# Mutating a minibinder against a NADAR family protein

The target, a NADAR family protein: MVLQFCDDEEEYGCFSNFSLHSFVLDGKIWSTGEHYYQAQKHTDHAYISESIRNVHAPGEAKKMAHHRNPRPDWEEDKDDVMRKVILAKFTQNTDLTDILLSTGSEVLVEDSPTDAYWGCGPDGDGENKLGRILMEVRSVIGLSQYWGPDILFNYYARDF

The starting minibinder, 80 residues long: MKSLEELKEELKKAKNDKEVKKVLEELVERTGIPSKKKKKYLKKAKKPKAEVILNFIDVLENIDEPVEPEGVVKLLFMLL

Here is the predicted structure of the unmutated complex.
């Protein structure tokens, strides 16, 4: 069975990178997954990435990040950056942990007609990488009783 | 190729970090990940804890389509 999700307007809007669920990653507080994702495009310019982290809204973070070309190795890293976001967001917010696990084995699809890489794309045949990573994280956190607080804390503090 | 249950038993018997890492290497081999990516991941696992690898095995025993093993392996290495 397929579960489609988009932004934070519906029950599963929390799966969107734009949802207002903060977390700690790289030892810093991030307002949304989008802030972290967009800031990581510019880690070769600390001032720019820090400015992106500090803007109010995720849409502003996205706009600011697009002002410059991302670092040269961004395309190689972007999937792992999204994995880091989703793992941190869904292990640090227990209500989100419960929602993600409640989807069981459903196929998660981001309903994004403009994004064929992260979502379903205009024709419904996009890569759906965000949905795929959510399902990966769902499998990993299903063992959350065995991921002790020391392991998770070390993960949140590490700089990769 | 050893079964996941055999790998659990080897892990319980492992006496040092070298033997623990050997179990991790055999586990990654079962995922079907390309040889060059396998080496990349294993370089990141400097001193893997047996407890974490037991959790790896439990996760891998329970994934099914559409979840692909390579993505799960990447996440598990982030927790190592």
């Amino acid at each position: 069975m397929v579960l489609q999700f988009c932004d934070d307007e519906e029950e599963y809007g929390c799966f969107s990178n734009f949802s207002l669920h903060s977390f700690v990653l790289d030892g810093k507080i991030w307002s949304t997954g989008e802030h972290y994702y967009q800031a990581q495009k510019h880690t070769d310019h600390a001032y720019i990435s820090e400015s992106i982290r500090n803007v109010h809204a995720p849409g502003e973070a996205k706009k600011m990040a697009h002002h410059r070309n991302p670092r040269p190795d961004w395309e190689e890293d972007k999937d792992d950056v999204m994995r880091k976001v989703i793992l941190a967001k869904f292990t640090q917010n227990t209500d989100l942990t419960d929602i993600l696990l409640s989807t069981g084995s459903e196929v998660l699809v981001e309903d994004s007609p403009t994004d064929a890489y992260w979502g379903c794309g205009p024709d419904g045949d996009g890569e759906n990488k965000l949905g795929r990573i959510l399902m990966e994280v769902r499998s990993v956190i299903g063992l959350s009783q065995y991921w002790g607080p020391d392991i998770l804390f070390n993960y949140y503090a590490r700089d990769f | 190729m050893k079964s996941l249950e055999e790998l659990k038993e080897e892990l319980k018997k492992a006496k040092n970090d070298k033997e623990v890492k050997k179990v991790l290497e055999e586990l990654v081999e079962r995922t079907g990940i390309p040889s060059k990516k396998k080496k990349k991941y294993l370089k990141k696992a400097k001193k893997p804890k047996a407890e974490v690898i037991l959790n790896f095995i439990d996760v891998l025993e329970n994934i099914d389509e559409p979840v692909e093993p390579e993505g799960v392996v990447k996440l598990l290495f982030m927790l190592l």

The site is mostly helical. On the target, L87, M135, V137, V140, L143, Y146, W147, I151 and Y155 form a largely hydrophobic surface, with the charged D80, R83, K84 and E136 alongside. The starting binder meets it with helix 4, helix 5 and the loop between them.

All structures and outcomes here come from computational prediction and assessment of the interface, not from measurement. Each design carries a mutation in the binder and is compared with the parent, the best design so far.

## L75->F

What happens when leucine 75 in helix 5 becomes an aromatic phenylalanine?

Result: The design ranks far lower. In the parent, L75 lies against target R83, L87, E136, V137 and V140. The variant cannot be placed reliably on the target, so its contacts are unknown. A larger, rigid ring may not fit the space that leucine fills.

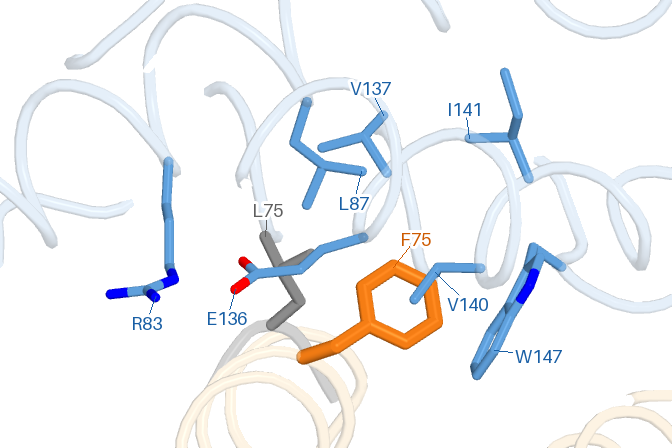
L75->F overlaid on the parent's pose, with the old side chain gray, the new one orange and target residues, including R83, L87 and V137, blue. Each close-up shows one of several predicted models, with close polar atoms joined by dashes; the text follows the consensus of the predictions, so the two can differ.

## K74->Q

How does a neutral glutamine compare with lysine 74 in helix 5?

Result: The predicted effect is strongly negative. Binder K74 forms a salt bridge with target D80 and rests against target R83, despite their shared positive charge. Glutamine yields no trustworthy complex, suggesting that the salt bridge is worth more than any relief from repulsion.

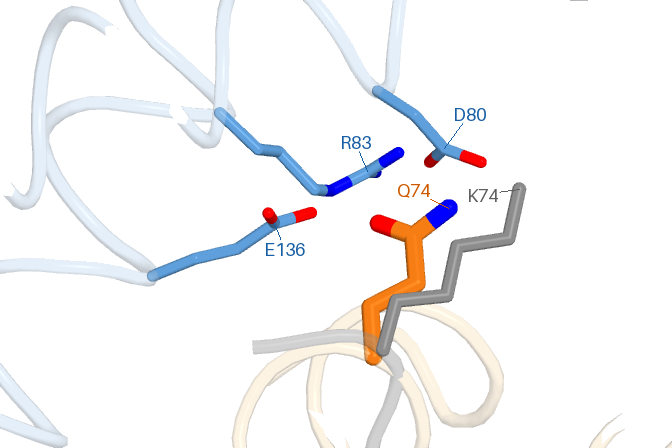
K74->Q superimposed on the parent's pose beside target D80, R83 and E136.

## V59->K

What follows from replacing valine 59 in helix 4 with a long, charged lysine?

Result: The modelled interaction gets much weaker. V59 touches target V140 and L143, while the lysine variant has no dependable binding position. Putting a charge against these nonpolar side chains probably costs hydration without offering a partner in return.

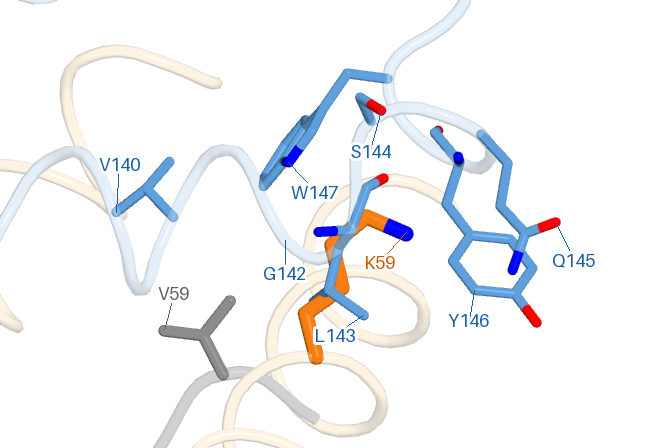
V59->K laid over the parent's pose near target V140, L143 and W147.

## L75->V

How does the design fare with a smaller valine at position 75 in helix 5?

Result: It ranks far below the parent. The prediction no longer settles on a convincing complex. Valine is still hydrophobic, but it is a carbon shorter and may fail to reach target L87 and V137 as leucine does.

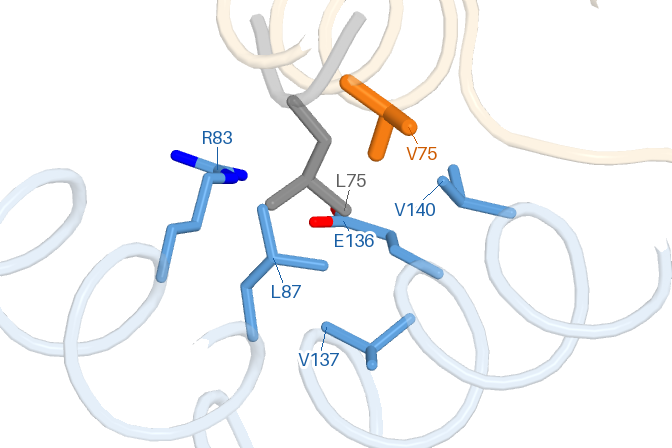
L75->V overlaid on the parent's pose among target R83, L87, V137 and V140.

## N55->H

What is the effect of exchanging asparagine 55 in helix 4 for histidine?

Result: The modelled interaction gets stronger, and this design becomes the parent. N55 lies against target Y146 and W147 and hydrogen bonds to the Y146 backbone. H55 gives up that bond and sits against target L143 and Y146, where its flat ring may suit the nonpolar surface.

Elsewhere, binder V59 loses target L143, but helix 3 joins in: binder K37 hydrogen bonds to the backbone of target E76, and binder Y41 to target D80. These bonds may account for part of the gain.

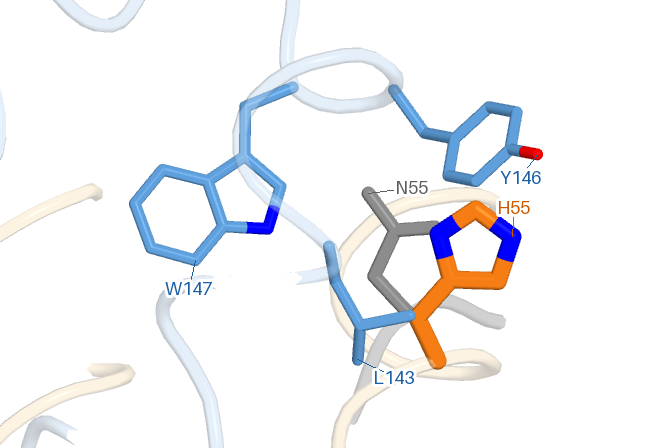
N55->H beside target L143, Y146 and W147.

## M78->F

With H55 in place, what does phenylalanine do as a substitute for methionine 78 in helix 5?

Result: The ranking falls steeply. M78 nestles among target D80, R83, K84 and Y155, and its backbone hydrogen bonds to target R158. No reliable arrangement emerges for F78. Flexible methionine plausibly follows a contour that a stiff ring cannot.

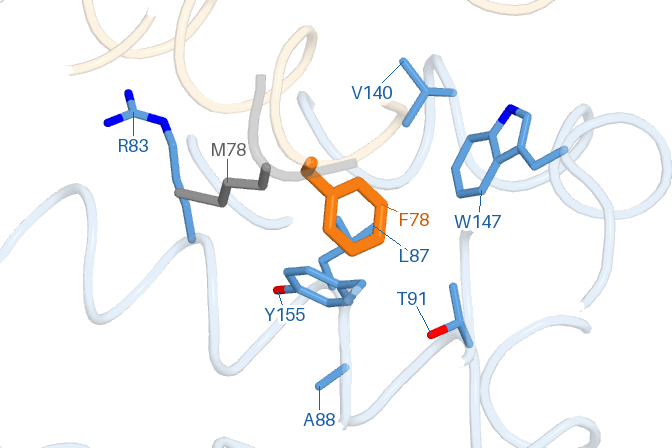
M78->F superimposed on the parent's pose near target R83, L87, W147 and Y155.

## V52->Y

Where does a design with tyrosine in place of valine 52 in helix 4 rank?

Result: It ranks much lower. V52 contacts target W147 and I151, whereas Y52 keeps only I151. Binder F56 also loses target V140 and W147, and binder V59 loses target S139. New contacts from binder H55, V59 and V72, to target W147, L143 and E136 respectively, do not compensate. The bulky ring seems to disturb how helix 4 sits.

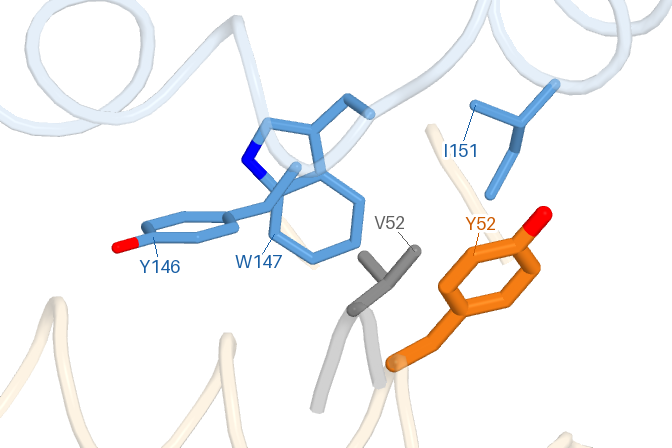
V52->Y with target Y146, W147 and I151.

## V67->Y

What happens when tyrosine replaces valine 67, in the loop between helices 4 and 5?

Result: The predicted effect is large and negative. V67 fits against target M135 and E136, but Y67 only grazes E136. The hydrogen bonds from binder K37 and Y41 disappear, as does the contact of binder F56 with target V140, although binder H55 gains target W147 and binder V59 gains target L143. Tyrosine is probably too large to sit where valine does.

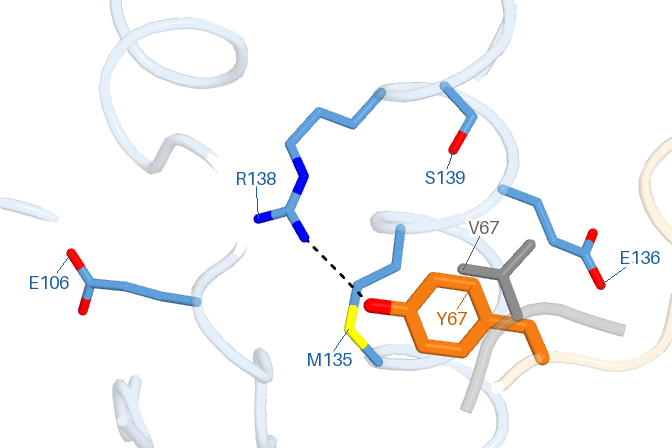
V67->Y near target M135, E136 and S139.

## L75->V alongside H55

How does valine at position 75 in helix 5 behave now that the parent carries H55?

Result: Again the modelled interaction gets far weaker. In this parent, L75 meets target R83, L87, E136 and V137, and valine leaves the binder's placement uncertain. The same outcome in both backgrounds supports the idea that this position needs more reach than valine offers.

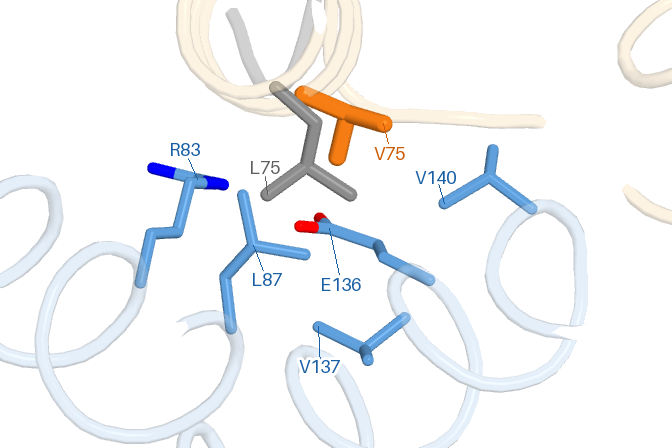
L75->V laid over the H55 parent's pose, with target R83, L87, E136 and V137.

## E68->D

What comes of shortening loop residue 68 from glutamate to aspartate, which keeps its negative charge?

Result: The design ranks higher, and D68 is carried forward with H55. E68 makes no consistent contact with the target, while D68 lies near the negatively charged target E136. Like charges should repel, so the contacts do not explain the improvement.

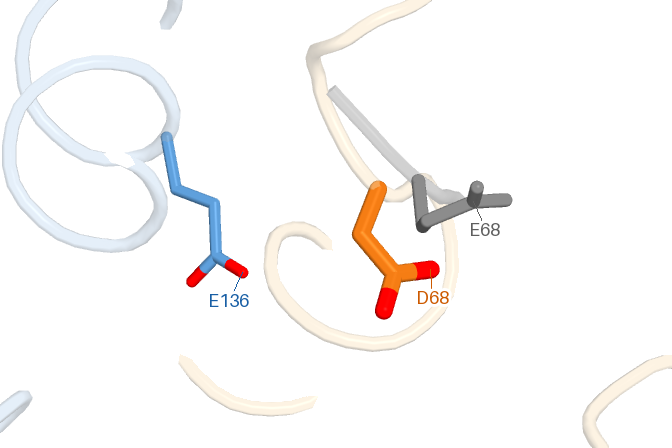
E68->D next to target E136.

## M78->F alongside H55 and D68

How does phenylalanine at position 78 in helix 5 fare in this new parent?

Result: Once more it ranks far lower. M78 still lies against target D80, R83, K84 and Y155 in the parent, and the variant again lacks a credible bound position. The repeat points to a local mismatch in shape.

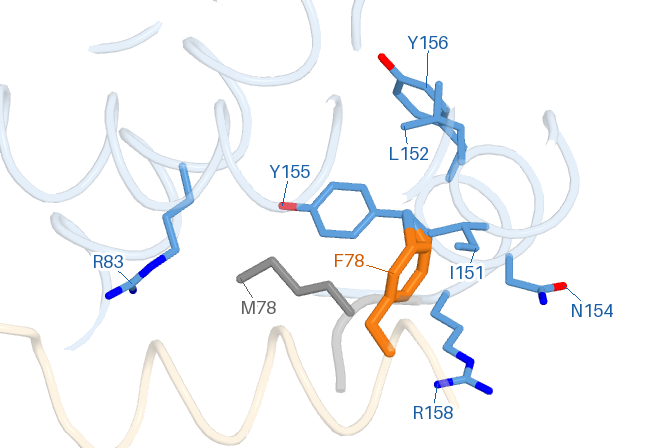
M78->F with target R83, I151, Y155 and R158.

## V67->I

What does the extra carbon of isoleucine do at loop position 67?

Result: The predicted effect is about neutral, and the parent stays. Like valine, I67 rests against target M135 and E136. Both side chains branch at the beta carbon, next to the backbone, which may let them present a similar surface.

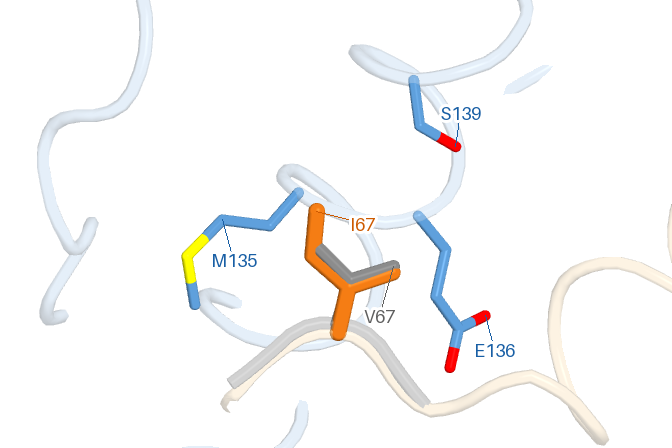
V67->I beside target M135, E136 and S139.

## P66->D

How does the design respond when loop proline 66 becomes aspartate?

Result: The modelled interaction weakens sharply. P66 contacts target V107 and M135, whereas D66 retains only V107. Binder D64 gains a hydrogen bond and packing with target S105 and a salt bridge with target R138, but binder K37 loses its salt bridge with target D80. Proline's nonpolar ring and its restraint on the loop probably matter more than the new polar contacts.

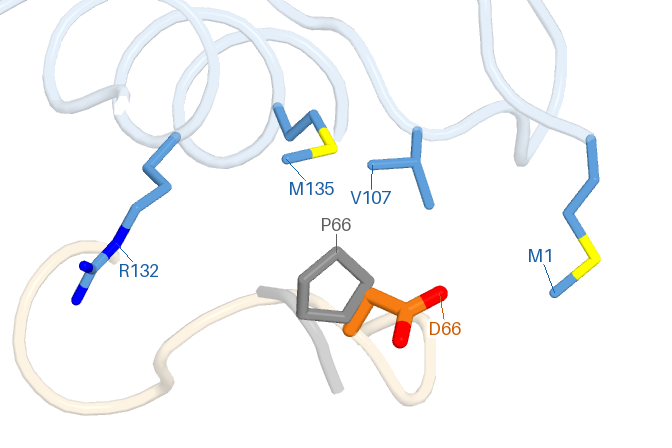
P66->D near target V107, R132 and M135.

## I63->V

What is the effect of trimming loop isoleucine 63 to valine?

Result: The ranking is essentially unchanged, so the parent keeps I63. Isoleucine only brushes target S139, and valine has no persistent target contact. There appears to be little at this position to lose.

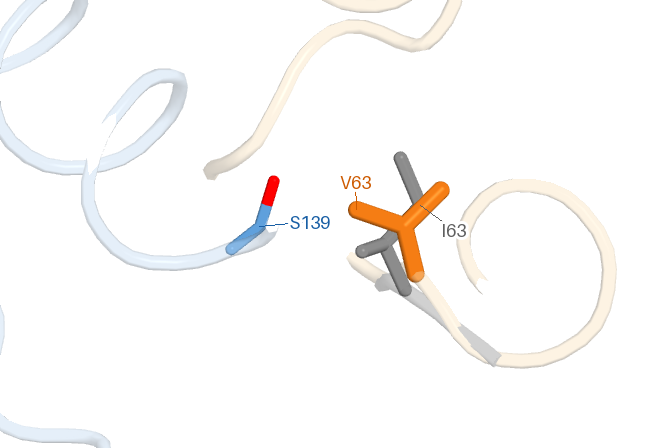
I63->V beside target S139.

## V67->L

How does leucine, an isomer of isoleucine, compare with valine at loop position 67?

Result: The design ranks far lower. L67 still touches target M135 and E136. Binder D68 even gains a salt bridge with target R83, while binder L75 reaches target V140 and binder M78 reaches target F160. These contacts do not account for the drop. One possibility is that the loop depends on beta branching, which leucine lacks.

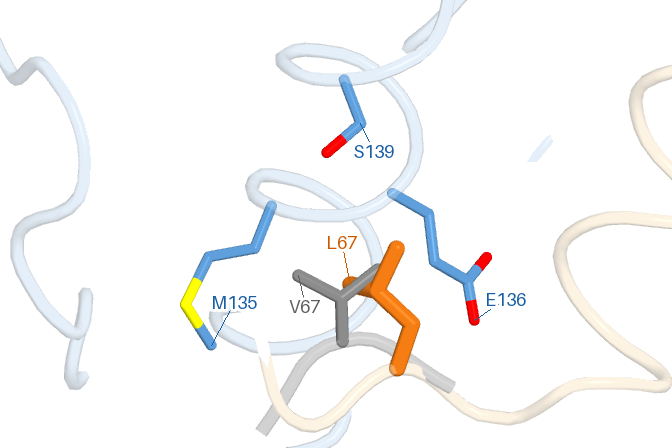
V67->L with target M135, E136 and S139.

## A50->S

What changes when alanine 50 in helix 4 becomes serine, adding a hydroxyl group?

Result: The modelled interaction stays about as strong, and the parent is retained. Neither residue makes lasting contact with the target, which probably explains why the added polarity matters so little.

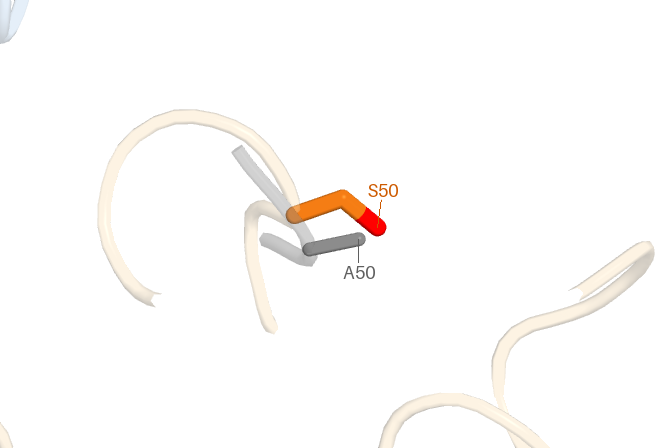
A50->S, with no target residue near enough to be drawn.

## V67->A

What happens when loop valine 67 is cut back to alanine?

Result: The predicted effect is strongly negative. Valine's packing against target M135 and E136 gives way to glancing contact with those residues and S139. Binder V52 and F56 lose target W147, and F56 also loses target V140. In exchange, binder H55 touches target W147 and hydrogen bonds to the backbone of target Y146, and binder V72 meets target E136. Alanine seems too small to seat the loop, with consequences that spread to helix 4.

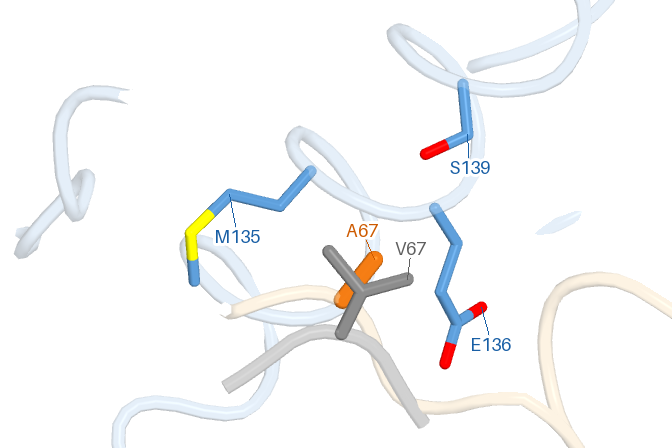
V67->A near target M135, E136 and S139.

## L75->I

Where does the design rank with isoleucine instead of leucine 75 in helix 5?

Result: It ranks about level with the parent, which keeps L75. I75 preserves the contacts with target L87, E136 and V137, though not the one with target R83. Given the outcomes for valine and phenylalanine, side-chain size seems to matter more here than the position of the branch.

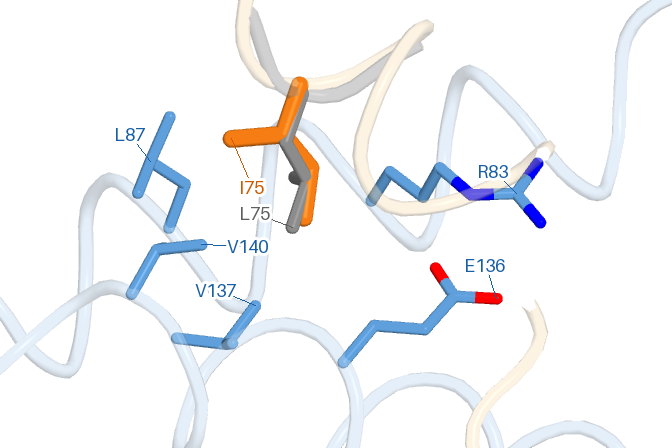
L75->I among target R83, L87, E136, V137 and V140.

## The final design: N55->H/E68->D

The best design overall carries N55->H/E68->D. It ranks far higher than the starting design, and its interface is predicted with confidence.

Its sequence: MKSLEELKEELKKAKNDKEVKKVLEELVERTGIPSKKKKKYLKKAKKPKAEVILHFIDVLENIDEPVDPEGVVKLLFMLL

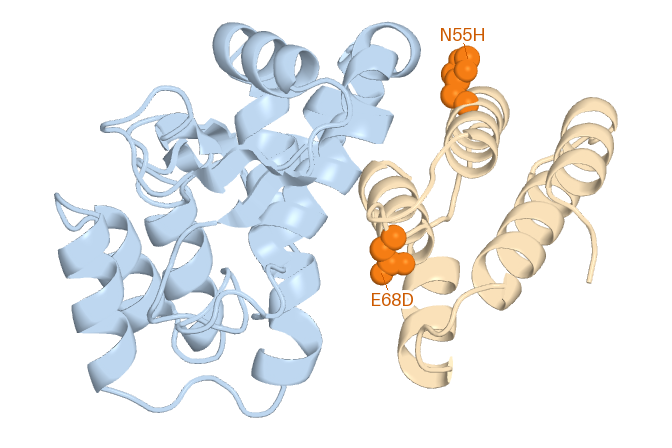
The whole final complex, with the target pale blue, the binder pale orange and the side chains from N55->H/E68->D as orange spheres.

## What this target wants from a binder

The predictions favor closely fitted hydrophobic side chains on binder helix 5. Position 75 suits leucine or isoleucine against target L87 and V137, position 78 suits flexible methionine against target K84 and Y155, and lysine at 74 pairs with target D80. Binder L79 extends the packing to target W147 and I151, though its alternatives are untested.

On binder helix 4, they favor compact valines at 52 and 59, and histidine over asparagine at 55, facing target L143 and Y146. Binder F56 covers target V140 and W147, while binder K37 and Y41 in helix 3 make polar contacts with the target's acidic E76, D77 and D80. The roles of F56, K37 and Y41 are inferred from contacts alone.

In the binder's loop, the preferred residues are proline at 66 and a beta-branched valine or isoleucine at 67, both against target M135. Aspartate outranks glutamate at 68 for reasons that remain unclear. Small changes at binder positions 50 and 63 make little difference.

The predictions argue against aromatic bulk at binder positions 52, 67, 75 and 78, shrinking 67 or 75, leucine at 67, lysine at 59, aspartate at 66 and removing the charge at 74. New contacts elsewhere are no assurance of a stronger modelled interaction when the fit at these positions changes.